Biochemist: The target is an SGNH hydrolase-type esterase domain-containing protein from Bacillota: MIRGGKSMLKGNGKEYGFVHIKPLENSPLAGQDICILGSSVVYGEASGQEAVGEYLAARLSAKLTKEAVSGTTLVDDGSDSYIQRMQHKIDSRKHFSLFICQLSTNDATAGKPLGEISEGRELKDFDTSTVTGAVEYIICYAKQTWGCPVVFFTESRYDSAQYDAMVGRLRELRDKWDIGILDLWDNADFNNITDGERRLYMADDVHPTKAGYRDWWGPEIEKQLLAFI

The starting nanobody is: EVQLVESGGGLVKPGGSLRLSCAASGRLSSTFTLAWFRQAPGKEREFVSAINSRGIEEYADSVKGRFTISRDNAKNSLYLQMNSLRAEDTAVYYCAAVRVFLEEYYPSNMKYWGQGTLVTVSS

A model of the two together, with the target as the first chain:
Amino acid sequence: MIRGGKSMLKGNGKEYGFVHIKPLENSPLAGQDICILGSSVVYGEASGQEAVGEYLAARLSAKLTKEAVSGTTLVDDGSDSYIQRMQHKIDSRKHFSLFICQLSTNDATAGKPLGEISEGRELKDFDTSTVTGAVEYIICYAKQTWGCPVVFFTESRYDSAQYDAMVGRLRELRDKWDIGILDLWDNADFNNITDGERRLYMADDVHPTKAGYRDWWGPEIEKQLLAFI
Amino acid sequence: EVQLVESGGGLVKPGGSLRLSCAASGRLSSTFTLAWFRQAPGKEREFVSAINSRGIEEYADSVKGRFTISRDNAKNSLYLQMNSLRAEDTAVYYCAAVRVFLEEYYPSNMKYWGQGTLVTVSS
């Protein structure tokens, strides 16, 4: 399934569909609910809505709750921010075994201020008008609400000093919070693909195709996730 | 990195009791599932009991009503109270941990393992 009226991207061909994903035997998440929160990359904007969450659910035999709206930010600057949606669109009484959050590229593109790590650990302590405060808020809220591990995943490498700073800050937050980071950004071997592979895997600098999720991002995210848990 | 150390094993008569302890060194967050497995001579490692971050306890059918699992988050410790012990409970008992909630308990689903403590039930 191809989004929009454009020519079919090769990476979105039926041969790259997720129906052929072979589940992992004895998955630690088999039959369990996992939640993924994000924007266009979680939504699957360039892949017909098959993205990180769907890959992990298929591979790990998990049940997916997906909350994704393209163009939205970590920073709480409107009714569709990650923070607003996690509070109003995801059932707080559901039992998740894992909460997965995209480190959004939209905050970098929009020039949102990075902010500072708060001294406190309560929701009221975080400046959610900044990236750092929003990330701390998301971590704290998810842990309080669902009591499960919280992981973030990062983008594959492209040219953004602002996103680079966000990834660095996320690493610093591991010192304060028990979180996992499924890091594609600062992974030189992972990013070392041919130009041909890049054209197959990516619709643009940010958005993978089905092939990109299934054959490139997915396996690496899965590997790092399994090492974390 | 988490390291697990069991203690409390020993020799006990049938019908007796033992209490196993497992101390964690390193960060063992409240989201971990903690479990006991055991391995009798010549047999595969088998599930005994588990407790998750929400306090939900699971027991193998063979130990229900006789064994009680508990955790003390403040002391970063896991316990197994074993009552009404039988000869078939003789095994090396292992403490194990993994960061997520599990519905099924296989040794392959555990991330961290202790070295084991021997429990011998003999008349």
């Amino acid at each position: 399934m191809i989004r929009g009226g454009k020519s079919m991207l090769k990476g979105n061909g039926k041969e790259y569909g997720f129906v052929h994903i072979k589940p992992l035997e004895n998955s630690p998440l088999a039959g369990q609910d996992i939640c993924i929160l994000g924007s266009s990359v979680v939504y699957g904007e360039a892949s017909g809505q098959e993205a990180v969450g769907e890959y992990l659910a298929a591979r790990l035999s998990a049940k997916l709750t997906k909350e994704a709206v393209s163009g939205t930010t970590l920073v709480d600057d409107g009714s569709d921010s990650y923070i607003q949606r996690m509070q109003h669109k995801i059932d707080s009484r559901k039992h998740f075994s894992l909460f997965i959050c995209q480190l959004s590229t939209n905050d970098a593109t929009a020039g949102k201020p990075l902010g500072e790590i708060s001294e406190g650990r309560e929701l009221k302590d975080f400046d959610t008008s900044t990236v750092t405060g929003a990330v701390e808020y998301i971590i704290c809220y998810a842990k309080q609400t669902w009591g499960c591990p919280v992981v973030f995943f990062t983008e594959s490498r492209y040219d953004s000093a602002q996103y680079d700073a966000m990834v660095g800050r996320l690493r610093e937050l591991r010192d304060k919070w028990d979180i996992g980071i499924l890091d594609l950004w600062d992974n030189a071997d992972f990013n070392n693909i041919t130009d041909g592979e890049r054209r197959l895997y990516m619709a643009d600098d940010v958005h993978p195709t089905k092939a990109g999720y299934r054959d490139w991002w997915g396996p690496e995210i899965e590997k790092q996730l399994l090492a974390f848990i | 990195e988490v390291q697990l150390v069991e203690s409390g094993g020993g020799l006990v008569k049938p019908g007796g009791s033992l209490r196993l302890s497992c101390a964690a060194s390193g960060r063992l967050s409240s989201t971990f599932t903690l479990a006991w497995f055991r391995q009798a001579p010549g047999k595969e490692r088998e599930f005994v009991s588990a407790i998750n971050s929400r306090g939900i306890e699971e027991y193998a059918d063979s130990v229900k009503g006789r064994f009680t699992i508990s955790r003390d988050n403040a002391k970063n410790s896991l316990y197994l109270q074993m009552n009404s012990l039988r000869a078939e409970d003789t095994a090396v008992y292992y403490c194990a941990a993994v960061r997520v909630f599990l519905e099924e308990y296989y040794p392959s689903n555990m991330k961290y393992w202790g070295q084991g403590t021997l429990v011998t039930v003999s008349s």

How does it sit?

Structural biologist: Mostly on CDR3. Numbering each chain sequentially, the binder's Arg99, Val100 and Lys111 gather around the target's C-terminal Ile229. CDR1 reaches the target's Asp178, and CDR2 its His95. All structures and effects here come from comparing computed models, not from measurements.

Biochemist: The first round is R99F/S108A. What happens?

Structural biologist: Arg99 forms a salt bridge with the target's Asp178, hydrogen-bonds to its Phe228 and Ile229 backbone and rests against Pro149. Ser108 only grazes the target's Asn26. Predicted binding is greatly reduced, with no reliable pose. Phenylalanine cannot replace arginine's polar contacts, a likely cause, though the edits are not separated.

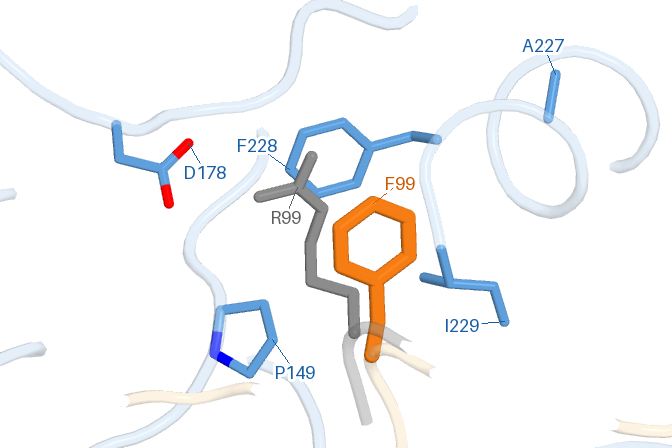
R99F overlaid on the parent's pose near target Asp178 and Phe228, with the old side chain gray, the new one orange and target residues blue. Only one of the repeated predictions is pictured each time, with dashes for its possible hydrogen bonds; the discussion ignores those that don't recur across predictions.

Biochemist: What about K111Y alone?

Structural biologist: Lys111 hydrogen-bonds to the backbone of the target's Ala227 and lies against its Ile229. The predicted effect is strongly negative, and the binder cannot be placed with confidence. A rigid ring probably fits poorly where a flexible chain reaches the backbone.

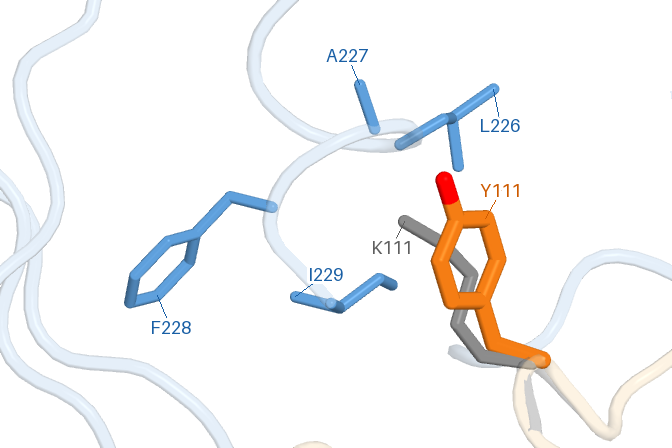
K111Y overlaid on the parent's pose, beside target Ala227 and Ile229.

Biochemist: And S29Y/F101Y?

Structural biologist: Ser29 hydrogen-bonds to the target's Asp178, while Phe101 meets the target's Gln32 through packing and a backbone hydrogen bond. Predicted binding is reduced. The pose is uncertain, so contacts cannot show which tyrosine is responsible.

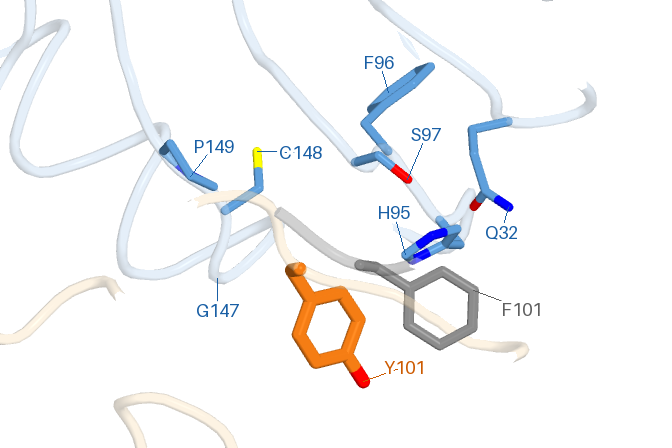
F101Y with target Gln32, His95 and Ser97.

Biochemist: How does F101G/N109E fare?

Structural biologist: Phe101 lies against the target's Gln32, and Asn109 hydrogen-bonds to the backbone of the target's Asn26. Predicted binding is sharply reduced, without a dependable pose. Glycine may loosen the loop, or the new negative charge may be unwelcome.

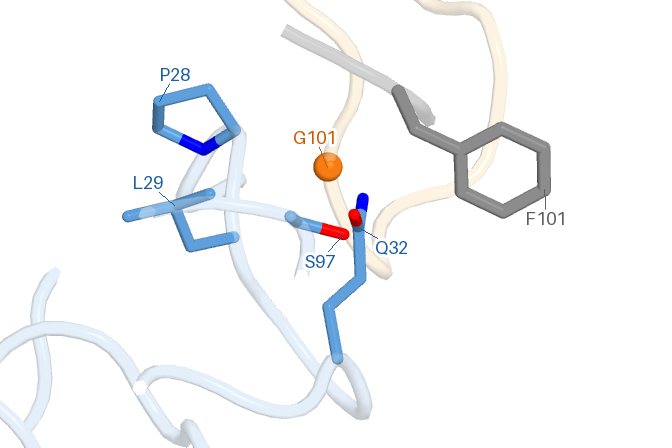
F101G overlaid on the parent's pose, near target Gln32 and Ser97.

Biochemist: What does S29K/E103K do?

Structural biologist: It replaces the serine bonded to the target's Asp178 and a glutamate resting on its Gln32. Predicted binding is improved, and this becomes the parent sequence. Lys29 lies against Asp178, while Lys103 only brushes the target's Ala30 to Gln32. Phe101 gains contact with the target's Ser97, and Asn109 with its Pro28, though contacts with its Pro149 and Phe96 are lost. Positive charge near Asp178 may help, but neither edit is isolated.

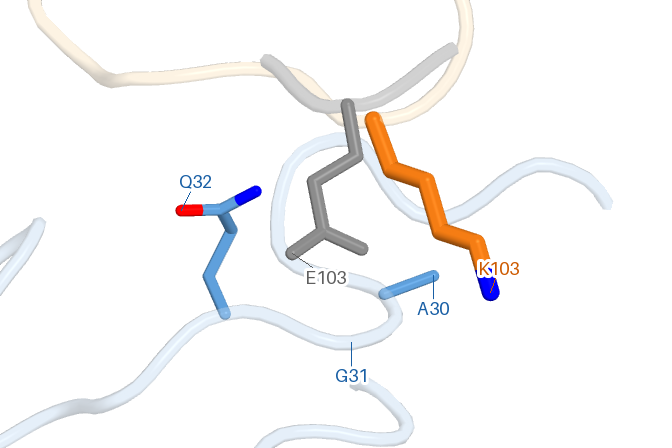
E103K beside target Ala30, Gly31 and Gln32.

Biochemist: On that parent, what about R99F/F101T?

Structural biologist: Arg99 still links the target's Asp178 and C-terminus, and Phe101 sits against the target's Ser97. The predicted effect is strongly negative, and no trustworthy pose emerges. Losing arginine's polar contacts is again plausible, although threonine may contribute.

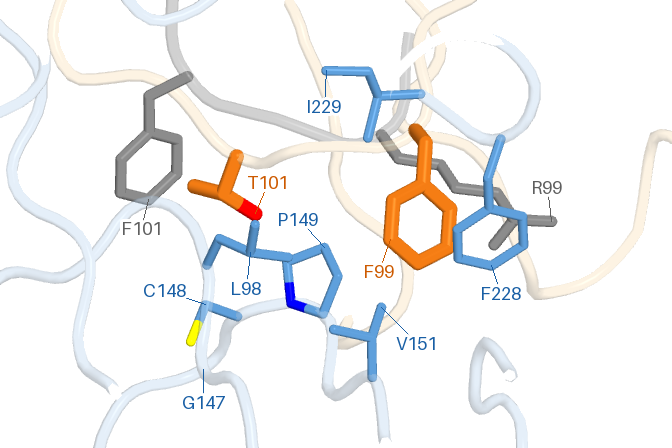
R99F/F101T with target Pro149, Phe228 and Ile229.

Biochemist: And V100T/F101Y?

Structural biologist: Val100 nestles against the target's Leu29 and Ile229, with Phe101 on its Ser97. This pair leaves predicted binding greatly reduced and the placement unresolved. A hydroxyl may be costly between hydrophobic side chains, but the tyrosine could also be responsible.

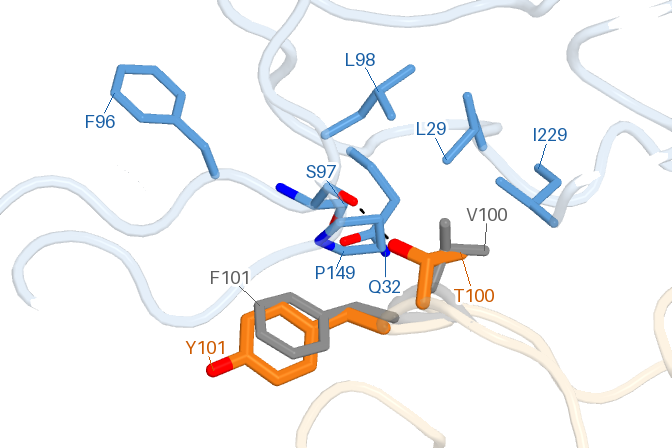
V100T/F101Y near target Leu29, Ser97 and Ile229.

Biochemist: What comes of R54S/R99F?

Structural biologist: Arg54 in CDR2 touches and hydrogen-bonds to the target's His95, while Arg99 holds its Asp178 and C-terminus. Predicted binding is heavily reduced, with no clear pose. Removing both arginines probably costs polar contacts at separate sites.

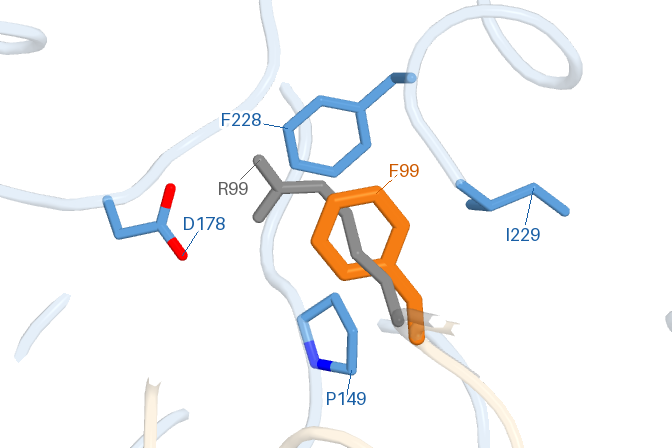
R99F overlaid on the parent's pose, with target Asp178, Phe228 and Ile229.

Biochemist: How about F101A by itself?

Structural biologist: Phe101 leans on the target's Ser97 and hydrogen-bonds to it through the binder's backbone. The predicted effect is positive, so Ala101 joins the parent sequence. Alanine only skims the target's Pro28, Gln32 and Ser97, so added contact does not explain the gain. Perhaps a small side chain lets the loop settle more easily.

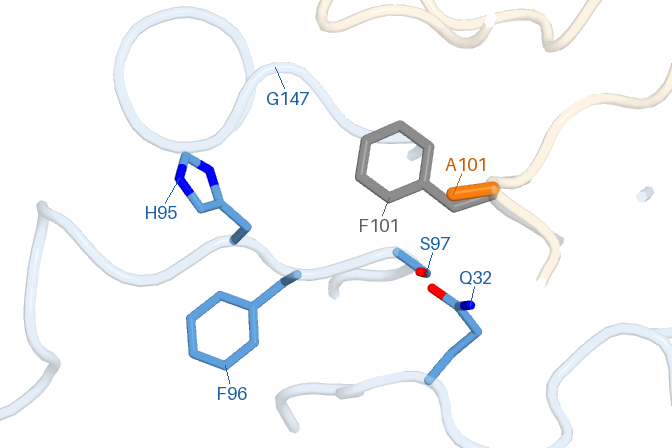
F101A with target Gln32, His95 and Ser97.

Biochemist: What happens with T31F/K111E?

Structural biologist: Thr31 in CDR1 touches the target's Cys148, and Lys111 bonds to its Ala227 backbone. Predicted binding is reduced, and the pose shifts. Phe31 spreads over the target's Lys143 and Gly147 to Pro149, while Glu111 meets its Pro28 and Ile229 without that hydrogen bond. Despite some gains elsewhere, Arg54 loses the target's His95 and Leu102 loses its Pro28. Glutamate's inability to donate to a backbone carbonyl may matter, as may the ring's bulk.

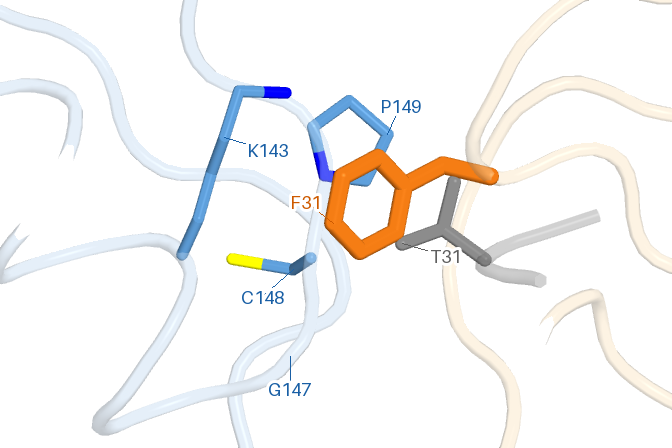
T31F beside target Lys143, Gly147, Cys148 and Pro149.

Biochemist: And K111R?

Structural biologist: Lys111 contacts the target's Ala227 and Ile229. With arginine, predicted binding is essentially unchanged, so the parent sequence keeps lysine. Arg111 hydrogen-bonds to the backbone of the target's Leu226 and Ala227, suggesting that either long, positive donor serves.

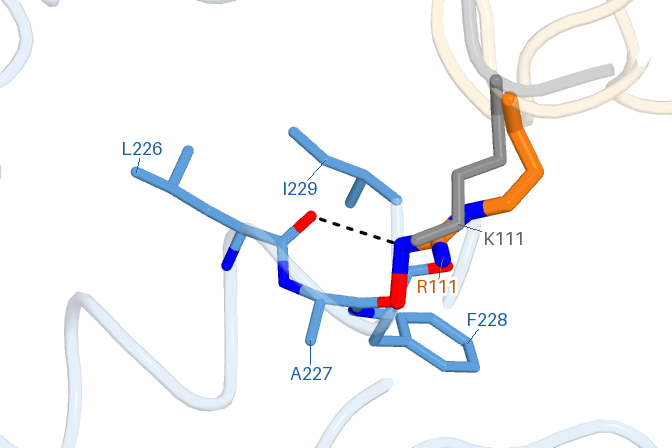
K111R with target Leu226 through Ile229.

Biochemist: What about V98A?

Structural biologist: Val98 makes only glancing contact with the target's Ile229. The predicted effect is about neutral, and the edit is not kept. Alanine touches Ile229 just as lightly, so this side chain probably contributes little to the interface.

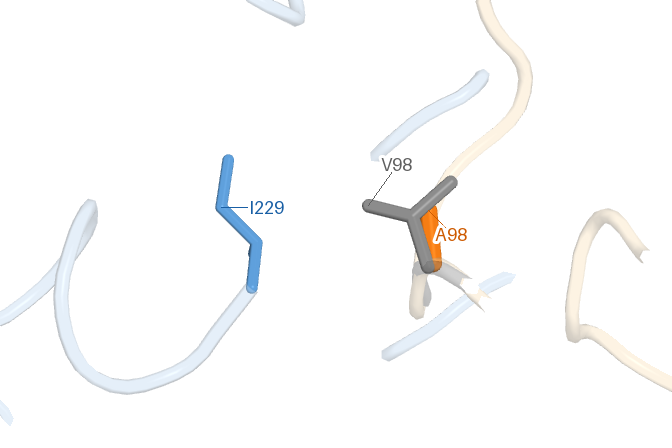
V98A near target Ile229.

Biochemist: How does T31W/R99W turn out?

Structural biologist: Thr31 rests on the target's Cys148, and Arg99 engages its Asp178, Phe228 and Ile229. Predicted binding is greatly reduced, and the model finds no convincing placement. The tryptophans may crowd the interface, besides removing arginine's charge.

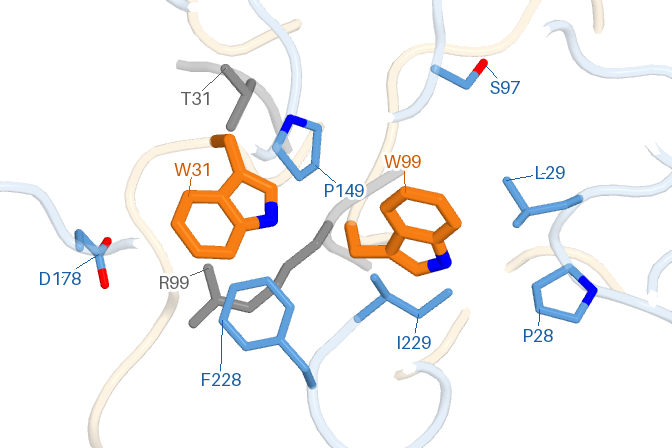
T31W/R99W with target Pro149, Asp178, Phe228 and Ile229.

Biochemist: And A101H/N109L?

Structural biologist: Ala101 lightly touches the target's Pro28, Gln32 and Ser97, and Asn109 lies against that same proline. The predicted effect is strongly negative, leaving no reliable pose to inspect. Renewed bulk at 101 or lost polarity at 109 could explain it.

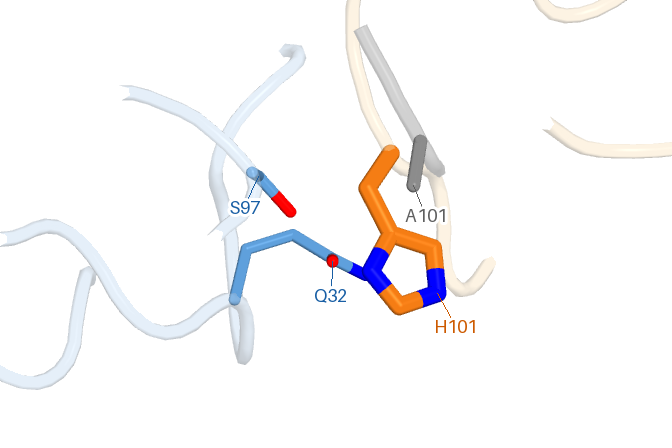
A101H overlaid on the parent's pose, near target Gln32 and Ser97.

Biochemist: What does V100I/K111R do?

Structural biologist: Val100 contacts the target's Leu29 and Ile229, and Lys111 its Ala227 and Ile229. Predicted binding is greatly improved, and both edits are kept. Ile100 retains valine's partners and adds the target's Ser97. Arg111 bonds to the target's Leu226 backbone and lies against its Pro28 and Ile229. The pose shifts, moving Thr31 from the target's Cys148 to Asp178, and Arg54 from its His95 to the Lys143 backbone. Since K111R alone changes little, isoleucine's fuller packing probably matters, possibly in cooperation with arginine.

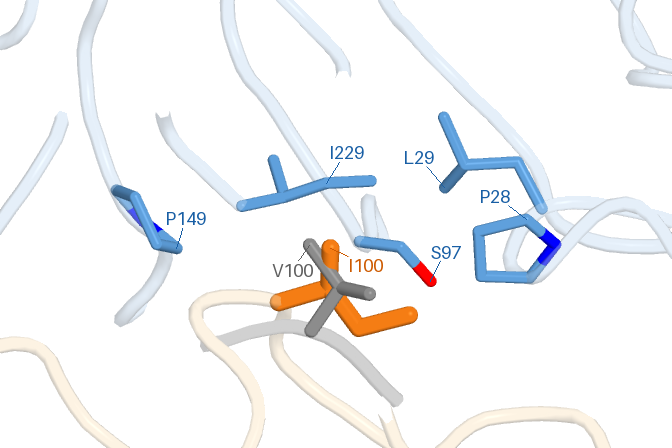
V100I with target Leu29, Ser97 and Ile229.

Biochemist: Which design ranks highest overall?

Structural biologist: The one carrying S29K/V100I/F101A/E103K/K111R, with a confidently modelled interface and predicted binding greatly improved over the start: EVQLVESGGGLVKPGGSLRLSCAASGRLKSTFTLAWFRQAPGKEREFVSAINSRGIEEYADSVKGRFTISRDNAKNSLYLQMNSLRAEDTAVYYCAAVRIALKEYYPSNMRYWGQGTLVTVSS

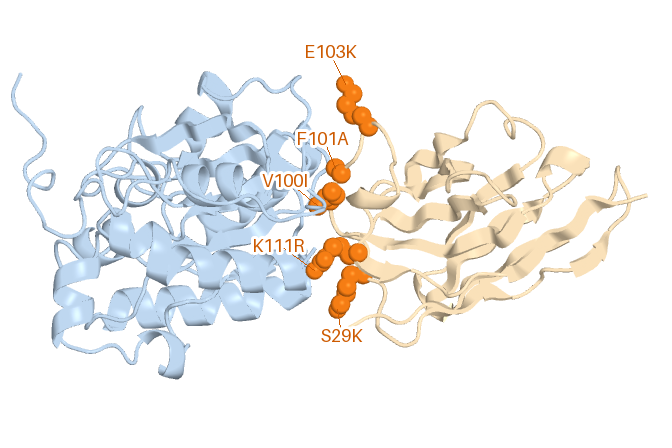
The whole final complex, with the target pale blue, the binder pale orange and side chains that differ from the start as orange spheres.

Biochemist: So what does this target want from a binder?

Structural biologist: The predictions favor a CDR3 that grips the target's C-terminus. That means arginine at binder position 99 to bond to the target's Phe228 backbone, a branched hydrophobic residue such as isoleucine at 100 against its Leu29 and Ile229, and lysine or arginine at 111 to reach the backbone around its Leu226 and Ala227. Alanine suits 101, where the final design's backbone bonds to the target's His95 and Ser97.

Around that core, the binder's Lys29 and Thr31 meet the target's Asp178, and Arg54 bonds to its Lys143 and Gln144 backbone. Lysines at 29 and 103 are favored as a pair.

The predictions argue against tyrosine at 111. They also disfavor aromatics at 31 or 99, threonine at 100, glutamate at 111, and glutamate or leucine at 109, though that evidence comes only from paired edits.